User: The target is the DUF503 domain-containing protein from Anaerobium acetethylicum.

Target sequence: MVTGTAKITMYAPWVHSLKEKRMIVKSVCAKVRNKFNVSISEVEEQDTHQSIVLGLACVTGDAAFADRVIDHVLNFIEEITEAEIVDVKRELL

Starting nanobody, numbered sequentially along the chain: QVQLVESGGGLVQPGRSLRLSCAASGYTISSDVMAWYRQAPGKQRELVASILSKGYANYADSVKGRFTISRDNGKNTVYLQMNSLKPEDTAVYYCNVRLPDYWGQGTQVTVSS

Co-folded model of the target and the binder:
Amino acid sequence: MVTGTAKITMYAPWVHSLKEKRMIVKSVCAKVRNKFNVSISEVEEQDTHQSIVLGLACVTGDAAFADRVIDHVLNFIEEITEAEIVDVKRELL
Amino acid sequence: QVQLVESGGGLVQPGRSLRLSCAASGYTISSDVMAWYRQAPGKQRELVASILSKGYANYADSVKGRFTISRDNGKNTVYLQMNSLKPEDTAVYYCNVRLPDYWGQGTQVTVSS
Repeated sequence: MVTGTAKITMYAPWVHSLKEKRMIVKSVCAKVRNKFNVSISEVEEQDTHQSIVLGLACVTGDAAFADRVIDHVLNFIEEITEAEIVDVKRELL
Repeated sequence: QVQLVESGGGLVQPGRSLRLSCAASGYTISSDVMAWYRQAPGKQRELVASILSKGYANYADSVKGRFTISRDNGKNTVYLQMNSLKPEDTAVYYCNVRLPDYWGQGTQVTVSS
């Protein structure tokens, strides 16, 4: 059993309120969960306007597959939002 | 059919630089995650770097700060700029489309004094 994890830091410079940020977070997480069999949620910086930190986890039988799933999710996130990915800390457990 | 053709490999001295290119044909890579892998004799193939469709790059710890992956979607091409080369970087380097999992034939890089 392999668990793939990623902590994804994103920047949304046009965001002026926590309400606006939370709409982006909800939309991104819902779309990711709809397309991929993964767990994803906001895990840090919940009280800042322009910083979004998402936690991602997947469970697989194969480390190489887990790594590819993480890249696939990251690429999808870039497609569905204008928020910029600025850091990814990833781990295979 | 889909082809990924790597070029730019060769024999260089430690501390020098090389730039690898990977030209894709029969497939448009602009929406895909692209990657470079390497395999040294007797070792498993390892991820060197990957780049998302909009340019976010990820690097193996062993090459971070020395290698730069980039893409030119207009030329359907991915690059790997390899600076401060070390003997440990000696390997066959492979270009890869991660999502549909297409592979090139590889280009040899040898770093030796």

All structures and binding effects discussed here are computed, and none is measured.

Gain, loss or no change from Val33Leu in the binder?

Advisor: A large predicted loss. Val33, in CDR1, rests against the target's Asp71 and Asn75, and with leucine the binder has no reliable placement. The longer side chain may not fit this space. The starting sequence remains the best design so far.

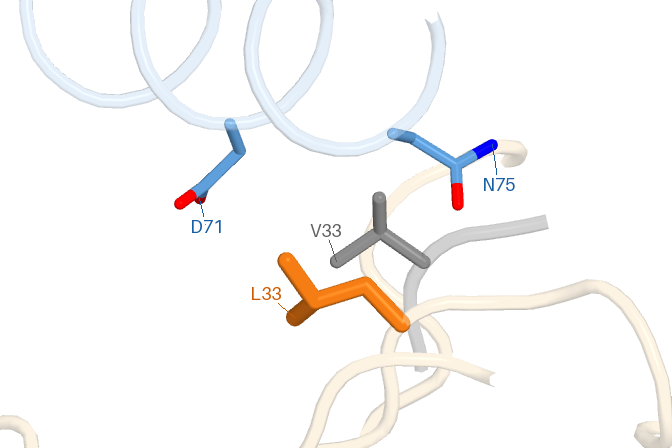
Val33Leu beside target Asp71 and Asn75, with the old side chain gray, the new one orange and target residues blue. Each close-up shows one of several predicted models, with close polar atoms joined by dashes; the discussion ignores those that don't recur across predictions.

User: Any binding penalty from Lys54Ala+Gly55Ser+Asp101Phe?

Advisor: Yes, a heavy predicted penalty. In CDR2, Lys54 packs and hydrogen-bonds with target Glu78, while Gly55 has no lasting contact. In CDR3, Asp101 forms a salt bridge with target Arg68. The variant removes both charges and yields no convincing complex, but the blame cannot be assigned to one substitution.

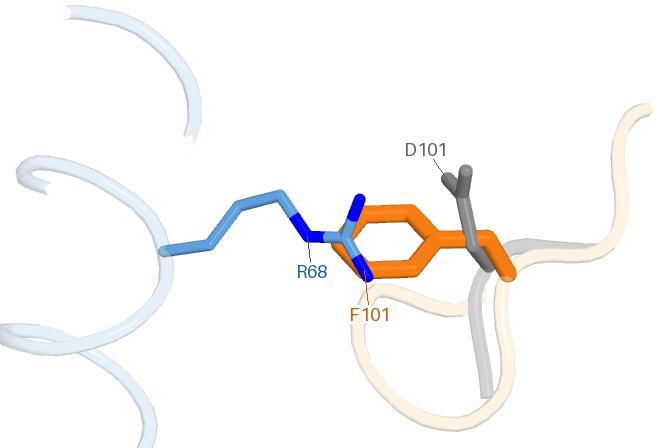
Asp101Phe near target Arg68, overlaid on the earlier design's pose.

User: Is this binder improved by Leu52Asn+Ser53Tyr+Tyr56Glu?

Advisor: It appears not; predicted binding worsens sharply, with no dependable pose. All three change CDR2 contacts: Leu52 lies against target Leu74, Asn75 and Glu78, Ser53 hydrogen-bonds to Asn75, and Tyr56 covers the target strand at Ile85, Asp87 and Val88. Lost hydrophobic packing, crowding and a new negative charge near acidic residues could each contribute.

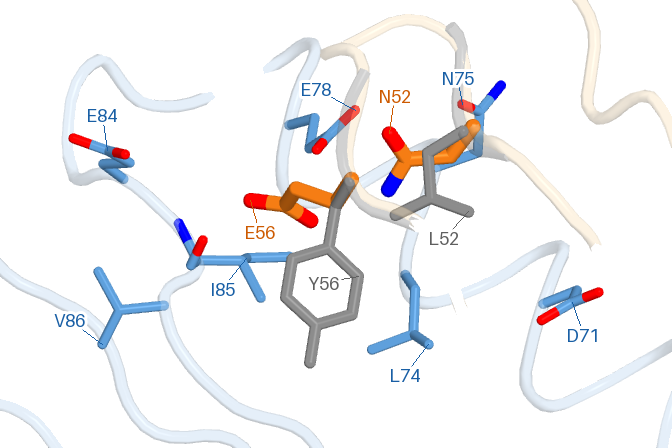
Tyr56Glu and Leu52Asn near target Leu74, Asn75, Glu78 and Ile85, overlaid on the earlier design's pose.

User: Gain, loss or no change from Tyr56Phe?

Advisor: A large predicted loss, and the binding position becomes uncertain. Phenylalanine keeps the ring but lacks the hydroxyl that lets Tyr56 hydrogen-bond to the backbone of target Val88. This suggests that a polar group matters here and a ring alone is not enough.

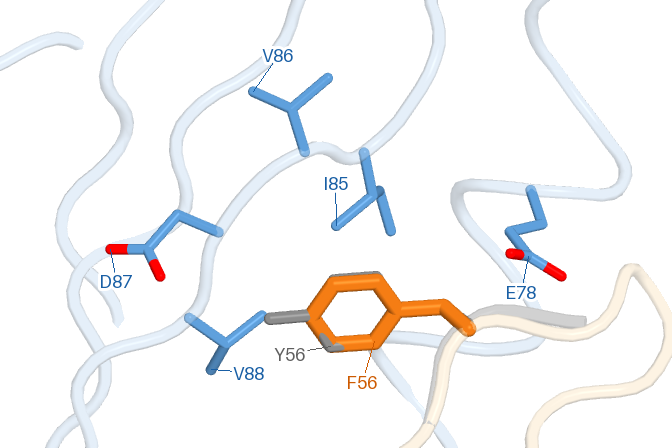
Tyr56Phe beside target Glu78 and the stretch from Ile85 to Val88.

User: Any binding penalty from Asn58Phe?

Advisor: None; it's a predicted bonus. Asn58, in CDR2, touches only target Arg90, whereas phenylalanine also reaches Leu74 and Val88. The ring probably helps by covering these hydrophobic side chains where helix meets strand. This variant becomes the best design so far.

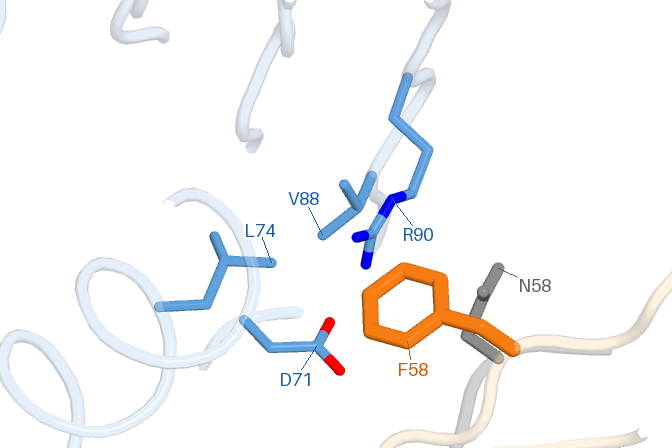
Asn58Phe among target Asp71, Leu74, Val88 and Arg90.

User: Is this binder improved by Leu99Asn+Pro100Glu?

Advisor: It appears so in the prediction. Leu99, in CDR3, leans on target His72, and asparagine keeps that contact while adding a hydrogen bond. Position 100 has no stable contact before or after. The new bond is a plausible cause, though replacing proline could also change the loop's shape. Both substitutions carry forward.

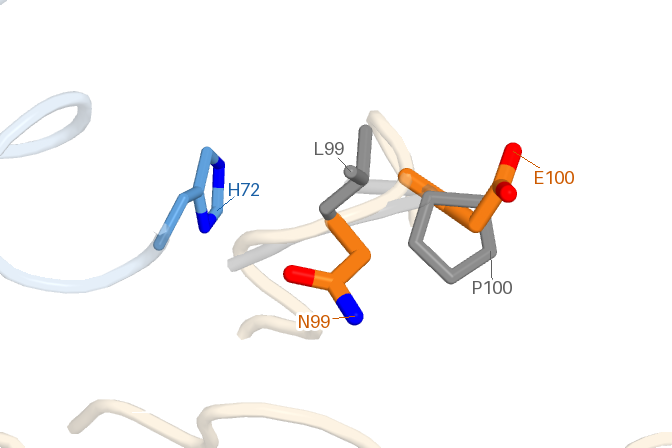
Leu99Asn and Pro100Glu near target His72.

User: Gain, loss or no change from Ser53Thr+Tyr56Ser?

Advisor: A predicted loss. Thr53 preserves serine's hydrogen bonds to target Asn75 and adds packing. Ser56 gives up tyrosine's hold on the target strand and bonds to Glu78 instead. The binder shifts, gaining framework contacts with target Asp67 but losing backbone hydrogen bonds from its Ser31 and Lys54. The exchange seems unfavorable overall, so the best design so far stays.

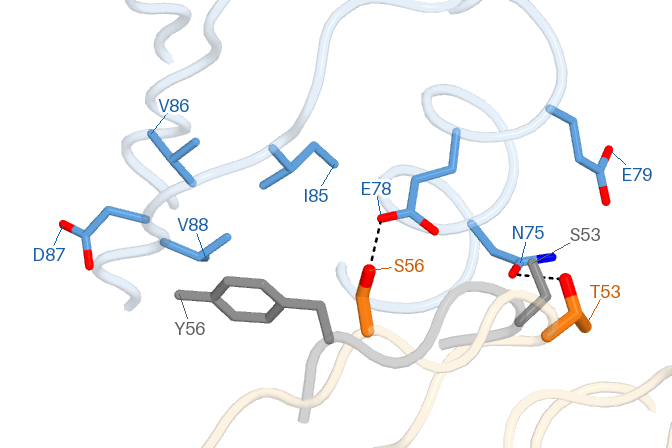
Tyr56Ser and Ser53Thr near target Asn75, Glu78, Ile85 and Val88.

User: Any binding penalty from Leu52Tyr+Phe58Met?

Advisor: Yes, a large one is predicted. Tyr52 hydrogen-bonds to target Asp71 and Arg90 but loses leucine's contact with Glu78, and Met58 no longer reaches Leu74. The binder's Ser50 also loses its bond to Asp71, and Asn99 its bond to His72. The new hydrogen bonds seem to come at the expense of the existing fit.

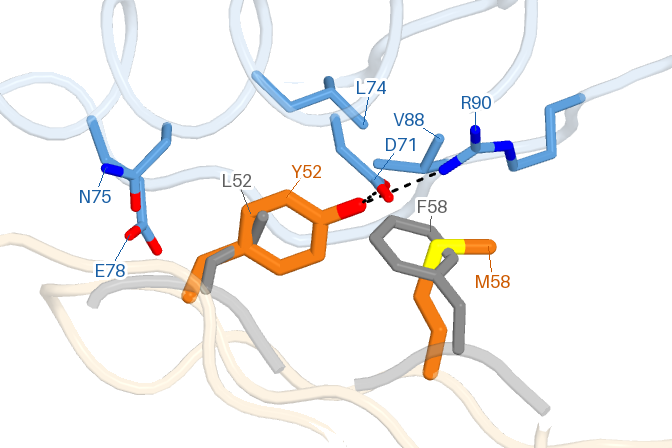
Leu52Tyr and Phe58Met around target Asp71, Leu74, Val88 and Arg90.

User: Is this binder improved by Asp32Leu+Leu52Ala+Asn99Arg?

Advisor: It appears not; predicted binding is far worse, and no clear pose emerges. Asp32, in CDR1, only grazes target Asn75. Alanine strips away most of the side chain with which Leu52 meets the target helix, and arginine replaces Asn99's partner for target His72 with a long positive group near Arg68. Either could be costly.

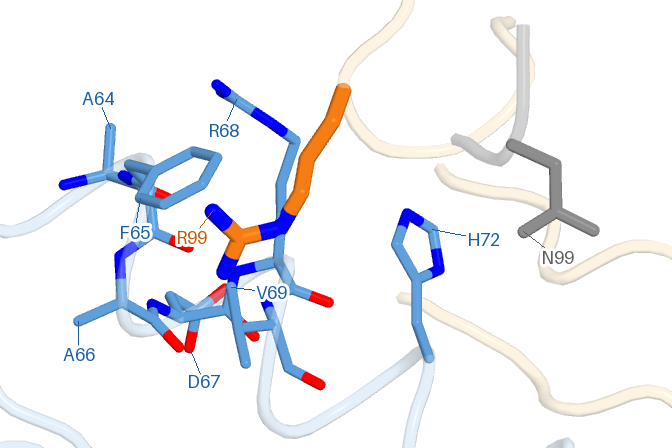
Asn99Arg near target Arg68 and His72, overlaid on the earlier design's pose.

User: Gain, loss or no change from Leu52Ala+Ser53Gln+Asn99Tyr?

Advisor: A large predicted loss, again without a trustworthy pose. The variant changes the side chains meeting target Leu74, Asn75 and His72 all at once. Sharing Leu52Ala with the previous variant makes that substitution a suspect, but the separate effects of Gln53 and Tyr99 cannot be read from this result.

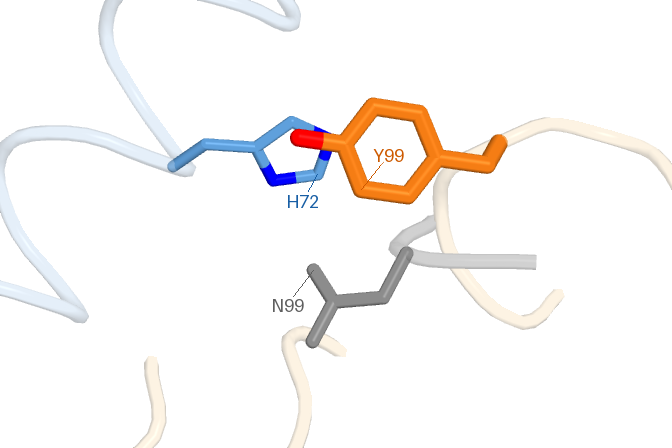
Asn99Tyr near target His72, overlaid on the earlier design's pose.

User: Any binding penalty from Phe58Tyr+Arg98Phe?

Advisor: Yes, a steep predicted penalty. Tyr58 keeps target Arg90 but loses Leu74 and Val88, perhaps because its hydroxyl suits that hydrophobic spot poorly. In CDR3, Phe98 lies against target Arg68 and His72 but cannot make arginine's salt bridges with Asp67 and Asp71. Added contacts from the binder's Leu47, Asp101 and Trp103 do not appear to compensate.

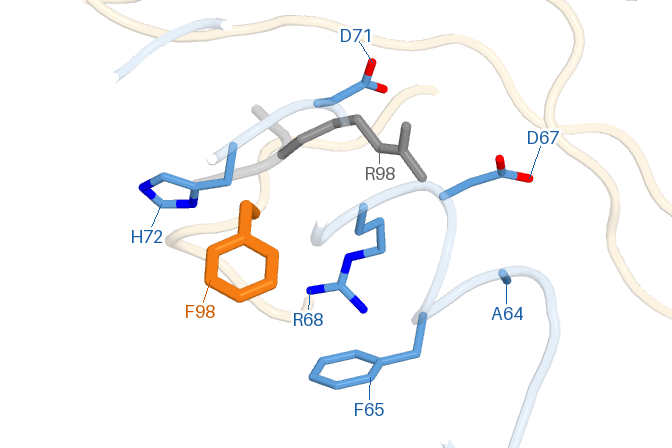
Arg98Phe among target Asp67, Arg68, Asp71 and His72.

User: Is this binder improved by Leu52Phe+Phe58Trp?

Advisor: It appears not; modelled binding falls a long way. Phe52 trades target Glu78 for Asp71, while Trp58 bonds to the Val88 backbone but leaves Leu74. Elsewhere, the binder's Ser31 loses its bond to Asn75, and Arg98 its salt bridge with Asp67. Two enlarged side chains may be too much for this patch.

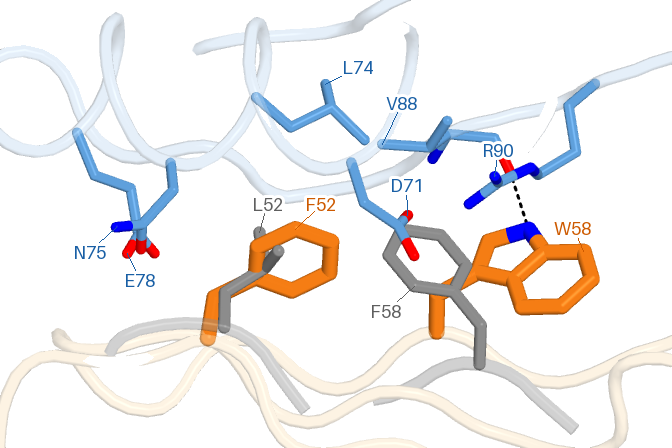
Leu52Phe and Phe58Trp around target Asp71, Leu74, Val88 and Arg90.

User: Gain, loss or no change from Lys54Asn+Arg98Asn?

Advisor: A large predicted loss, with no well-defined complex. Lys54 lies against target Glu78, and Arg98 pairs with Asp67 and Asp71. Removing both positive charges may weaken attraction to this acidic helix, although that does not show that either is essential alone.

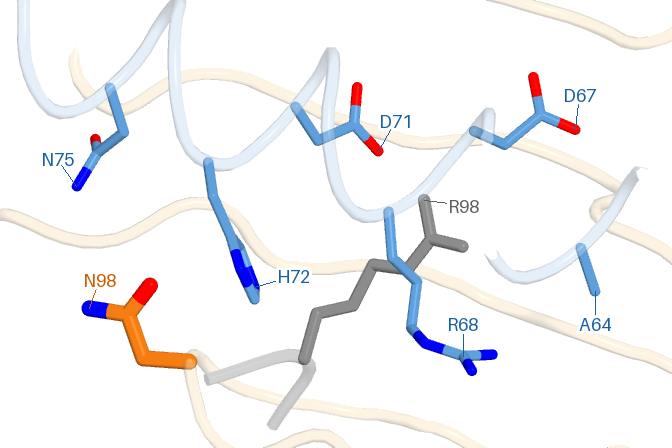
Arg98Asn near target Asp67, Arg68, Asp71 and His72.

User: Any binding penalty from Tyr56Arg+Arg98Asp+Asp101Gly?

Advisor: None; the prediction shows a bonus. Arg56 gives up tyrosine's bond to target Val88, but forms a salt bridge with Glu78, packs against Ile85 and bonds to its backbone. Asp98 abandons the old salt bridges and only brushes target Arg68 and His72, though it also removes a positive charge from beside Arg68. Gly101 scarcely meets the target.

The binder shifts, bringing framework Tyr37 onto target Ala64 and Arg68, while Ser31 and Lys54 lose backbone hydrogen bonds. Arg98 is evidently dispensable in this combination, though no one substitution can take the credit. This is now the best design so far.

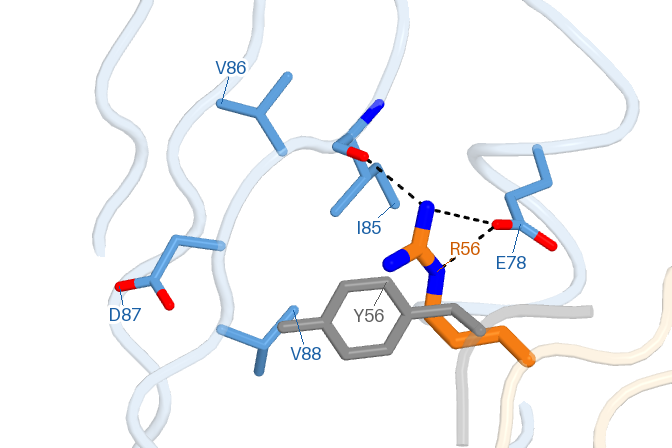
Tyr56Arg beside target Glu78, Ile85 and Val88.

User: Is this binder improved by Asp32Lys+Asp98Tyr?

Advisor: It appears not; predicted binding drops greatly and the pose is unresolved. In the best design so far, Asp32 hydrogen-bonds to target His72, and Asp98 sits lightly against Arg68 and His72. Replacing both small acidic residues with larger ones could crowd the helix or bring lysine's charge too near Arg68.

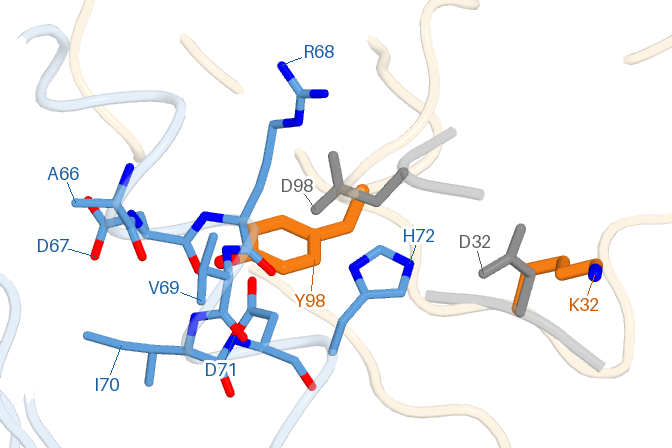
Asp98Tyr and Asp32Lys near target Arg68, Asp71 and His72, overlaid on the earlier design's pose.

User: Gain, loss or no change from Ala57Thr+Asn99Tyr?

Advisor: A predicted gain. By now Asn99 offers only a backbone hydrogen bond to target His72. Tyr99 keeps it, adds one to Arg68, and settles against Phe36, Phe65, Val69 and His72, a largely hydrophobic patch well suited to a ring. Position 57, in CDR2, makes no persistent contact either way, so tyrosine is the likelier cause. Its earlier poor showing came with different partners and a different parent design. Both substitutions are kept.

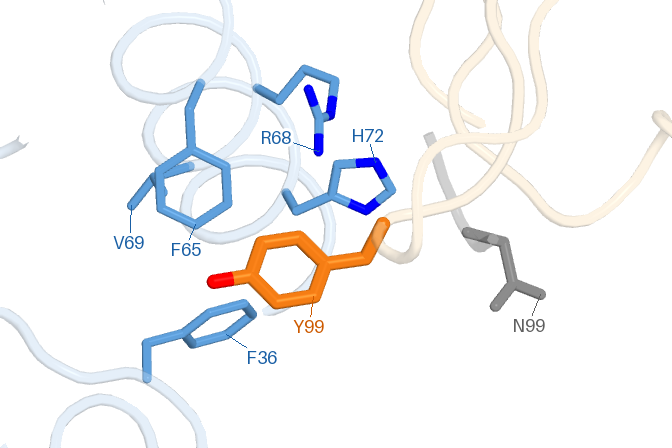
Asn99Tyr among target Phe36, Phe65, Arg68, Val69 and His72.

User: Any binding penalty from Asp32Ser+Phe58Asn+Asn96His?

Advisor: None is predicted, and no bonus either. Ser32 loses a faint contact with target His72, and Asn58 lets go of Leu74 and Val88, keeping Arg90. His96, in CDR3, packs against target Arg68, which asparagine hardly reached. That may offset undoing the earlier gain at 58, or Phe58 may matter less in this pose. The best design so far is unchanged.

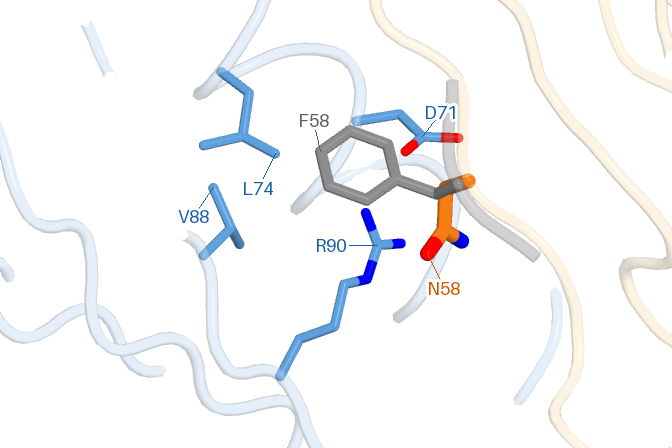
Phe58Asn among target Asp71, Leu74, Val88 and Arg90.

User: Is this binder improved by Ser50Leu?

Advisor: It appears not; predicted binding is much worse. Ser50, in CDR2, hydrogen-bonds to target Asp71, whereas leucine can only press a nonpolar group against that charge. The binder's Val33 loses Asp71, and Tyr37 leaves Ala64 and bonds to Asp71 instead. A small hydrogen-bond donor seems to suit this position.

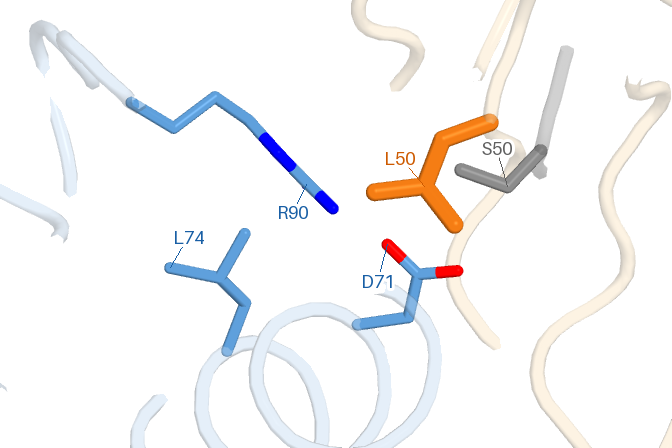
Ser50Leu near target Asp71, Leu74 and Arg90.

User: Gain, loss or no change from Asn96Trp+Tyr99Glu?

Advisor: A predicted loss. Trp96 gains packing against target Arg68, but Glu99 leaves the hydrophobic patch and only skims Arg68 and His72. The binder's Tyr37 and Trp103 also lose Arg68. Removing the ring at 99 is a likely cause, although the pair is not tested separately.

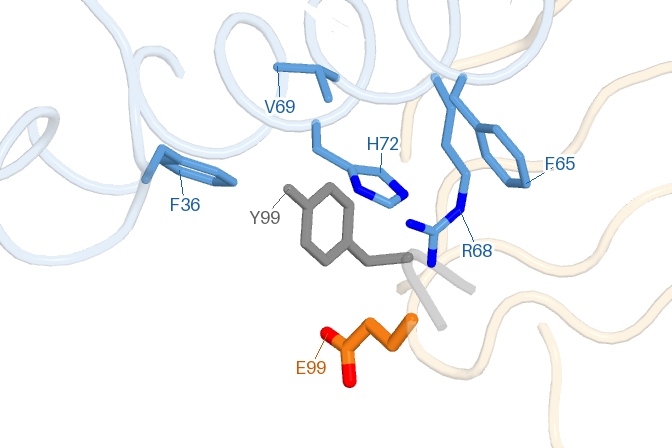
Tyr99Glu among target Phe36, Phe65, Arg68, Val69 and His72.

User: Which design is best overall, and what does this target want from a binder?

Advisor: The best carries Tyr56Arg+Ala57Thr+Asn58Phe+Arg98Asp+Leu99Tyr+Pro100Glu+Asp101Gly. It has a confidently modelled interface and is predicted to bind far better than the start.

Final sequence: QVQLVESGGGLVQPGRSLRLSCAASGYTISSDVMAWYRQAPGKQRELVASILSKGRTFYADSVKGRFTISRDNGKNTVYLQMNSLKPEDTAVYYCNVDYEGYWGQGTQVTVSS

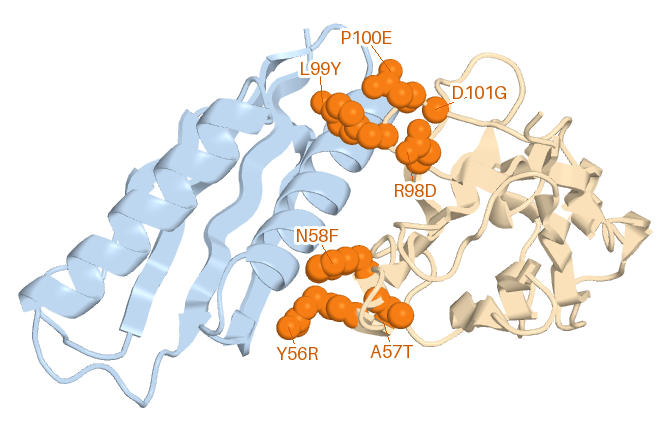
The whole final complex, with the target pale blue, the binder pale orange and side chains that differ from the start as orange spheres.

The predictions favor a binder that follows the target helix from Ala64 to Glu78 and covers the hydrophobic patches beside it. Around target Asp71, Leu74 and Asn75, they favor compact side chains: Val33 and Leu52 for packing, and Ser50 and Ser53 for hydrogen bonds. Framework Tyr37, Leu47 and Trp103 support the end near Ala64, Asp67 and Arg68.

At binder position 56, they favor a long side chain with a polar tip, such as arginine reaching target Glu78 and Ile85, with Lys54 retained nearby. Tyrosine suits position 99, against target Phe36, Phe65, Val69 and His72. Phenylalanine suits position 58, against Leu74, Val88 and Arg90, though asparagine is tolerated in one combination.

The predictions argue against leucine at 33 or 50 and phenylalanine at 56. With less certainty, because the substitutions come in groups, they also discourage replacing Leu52 or Lys54, putting a ring at 98, or placing a charged side chain at 99.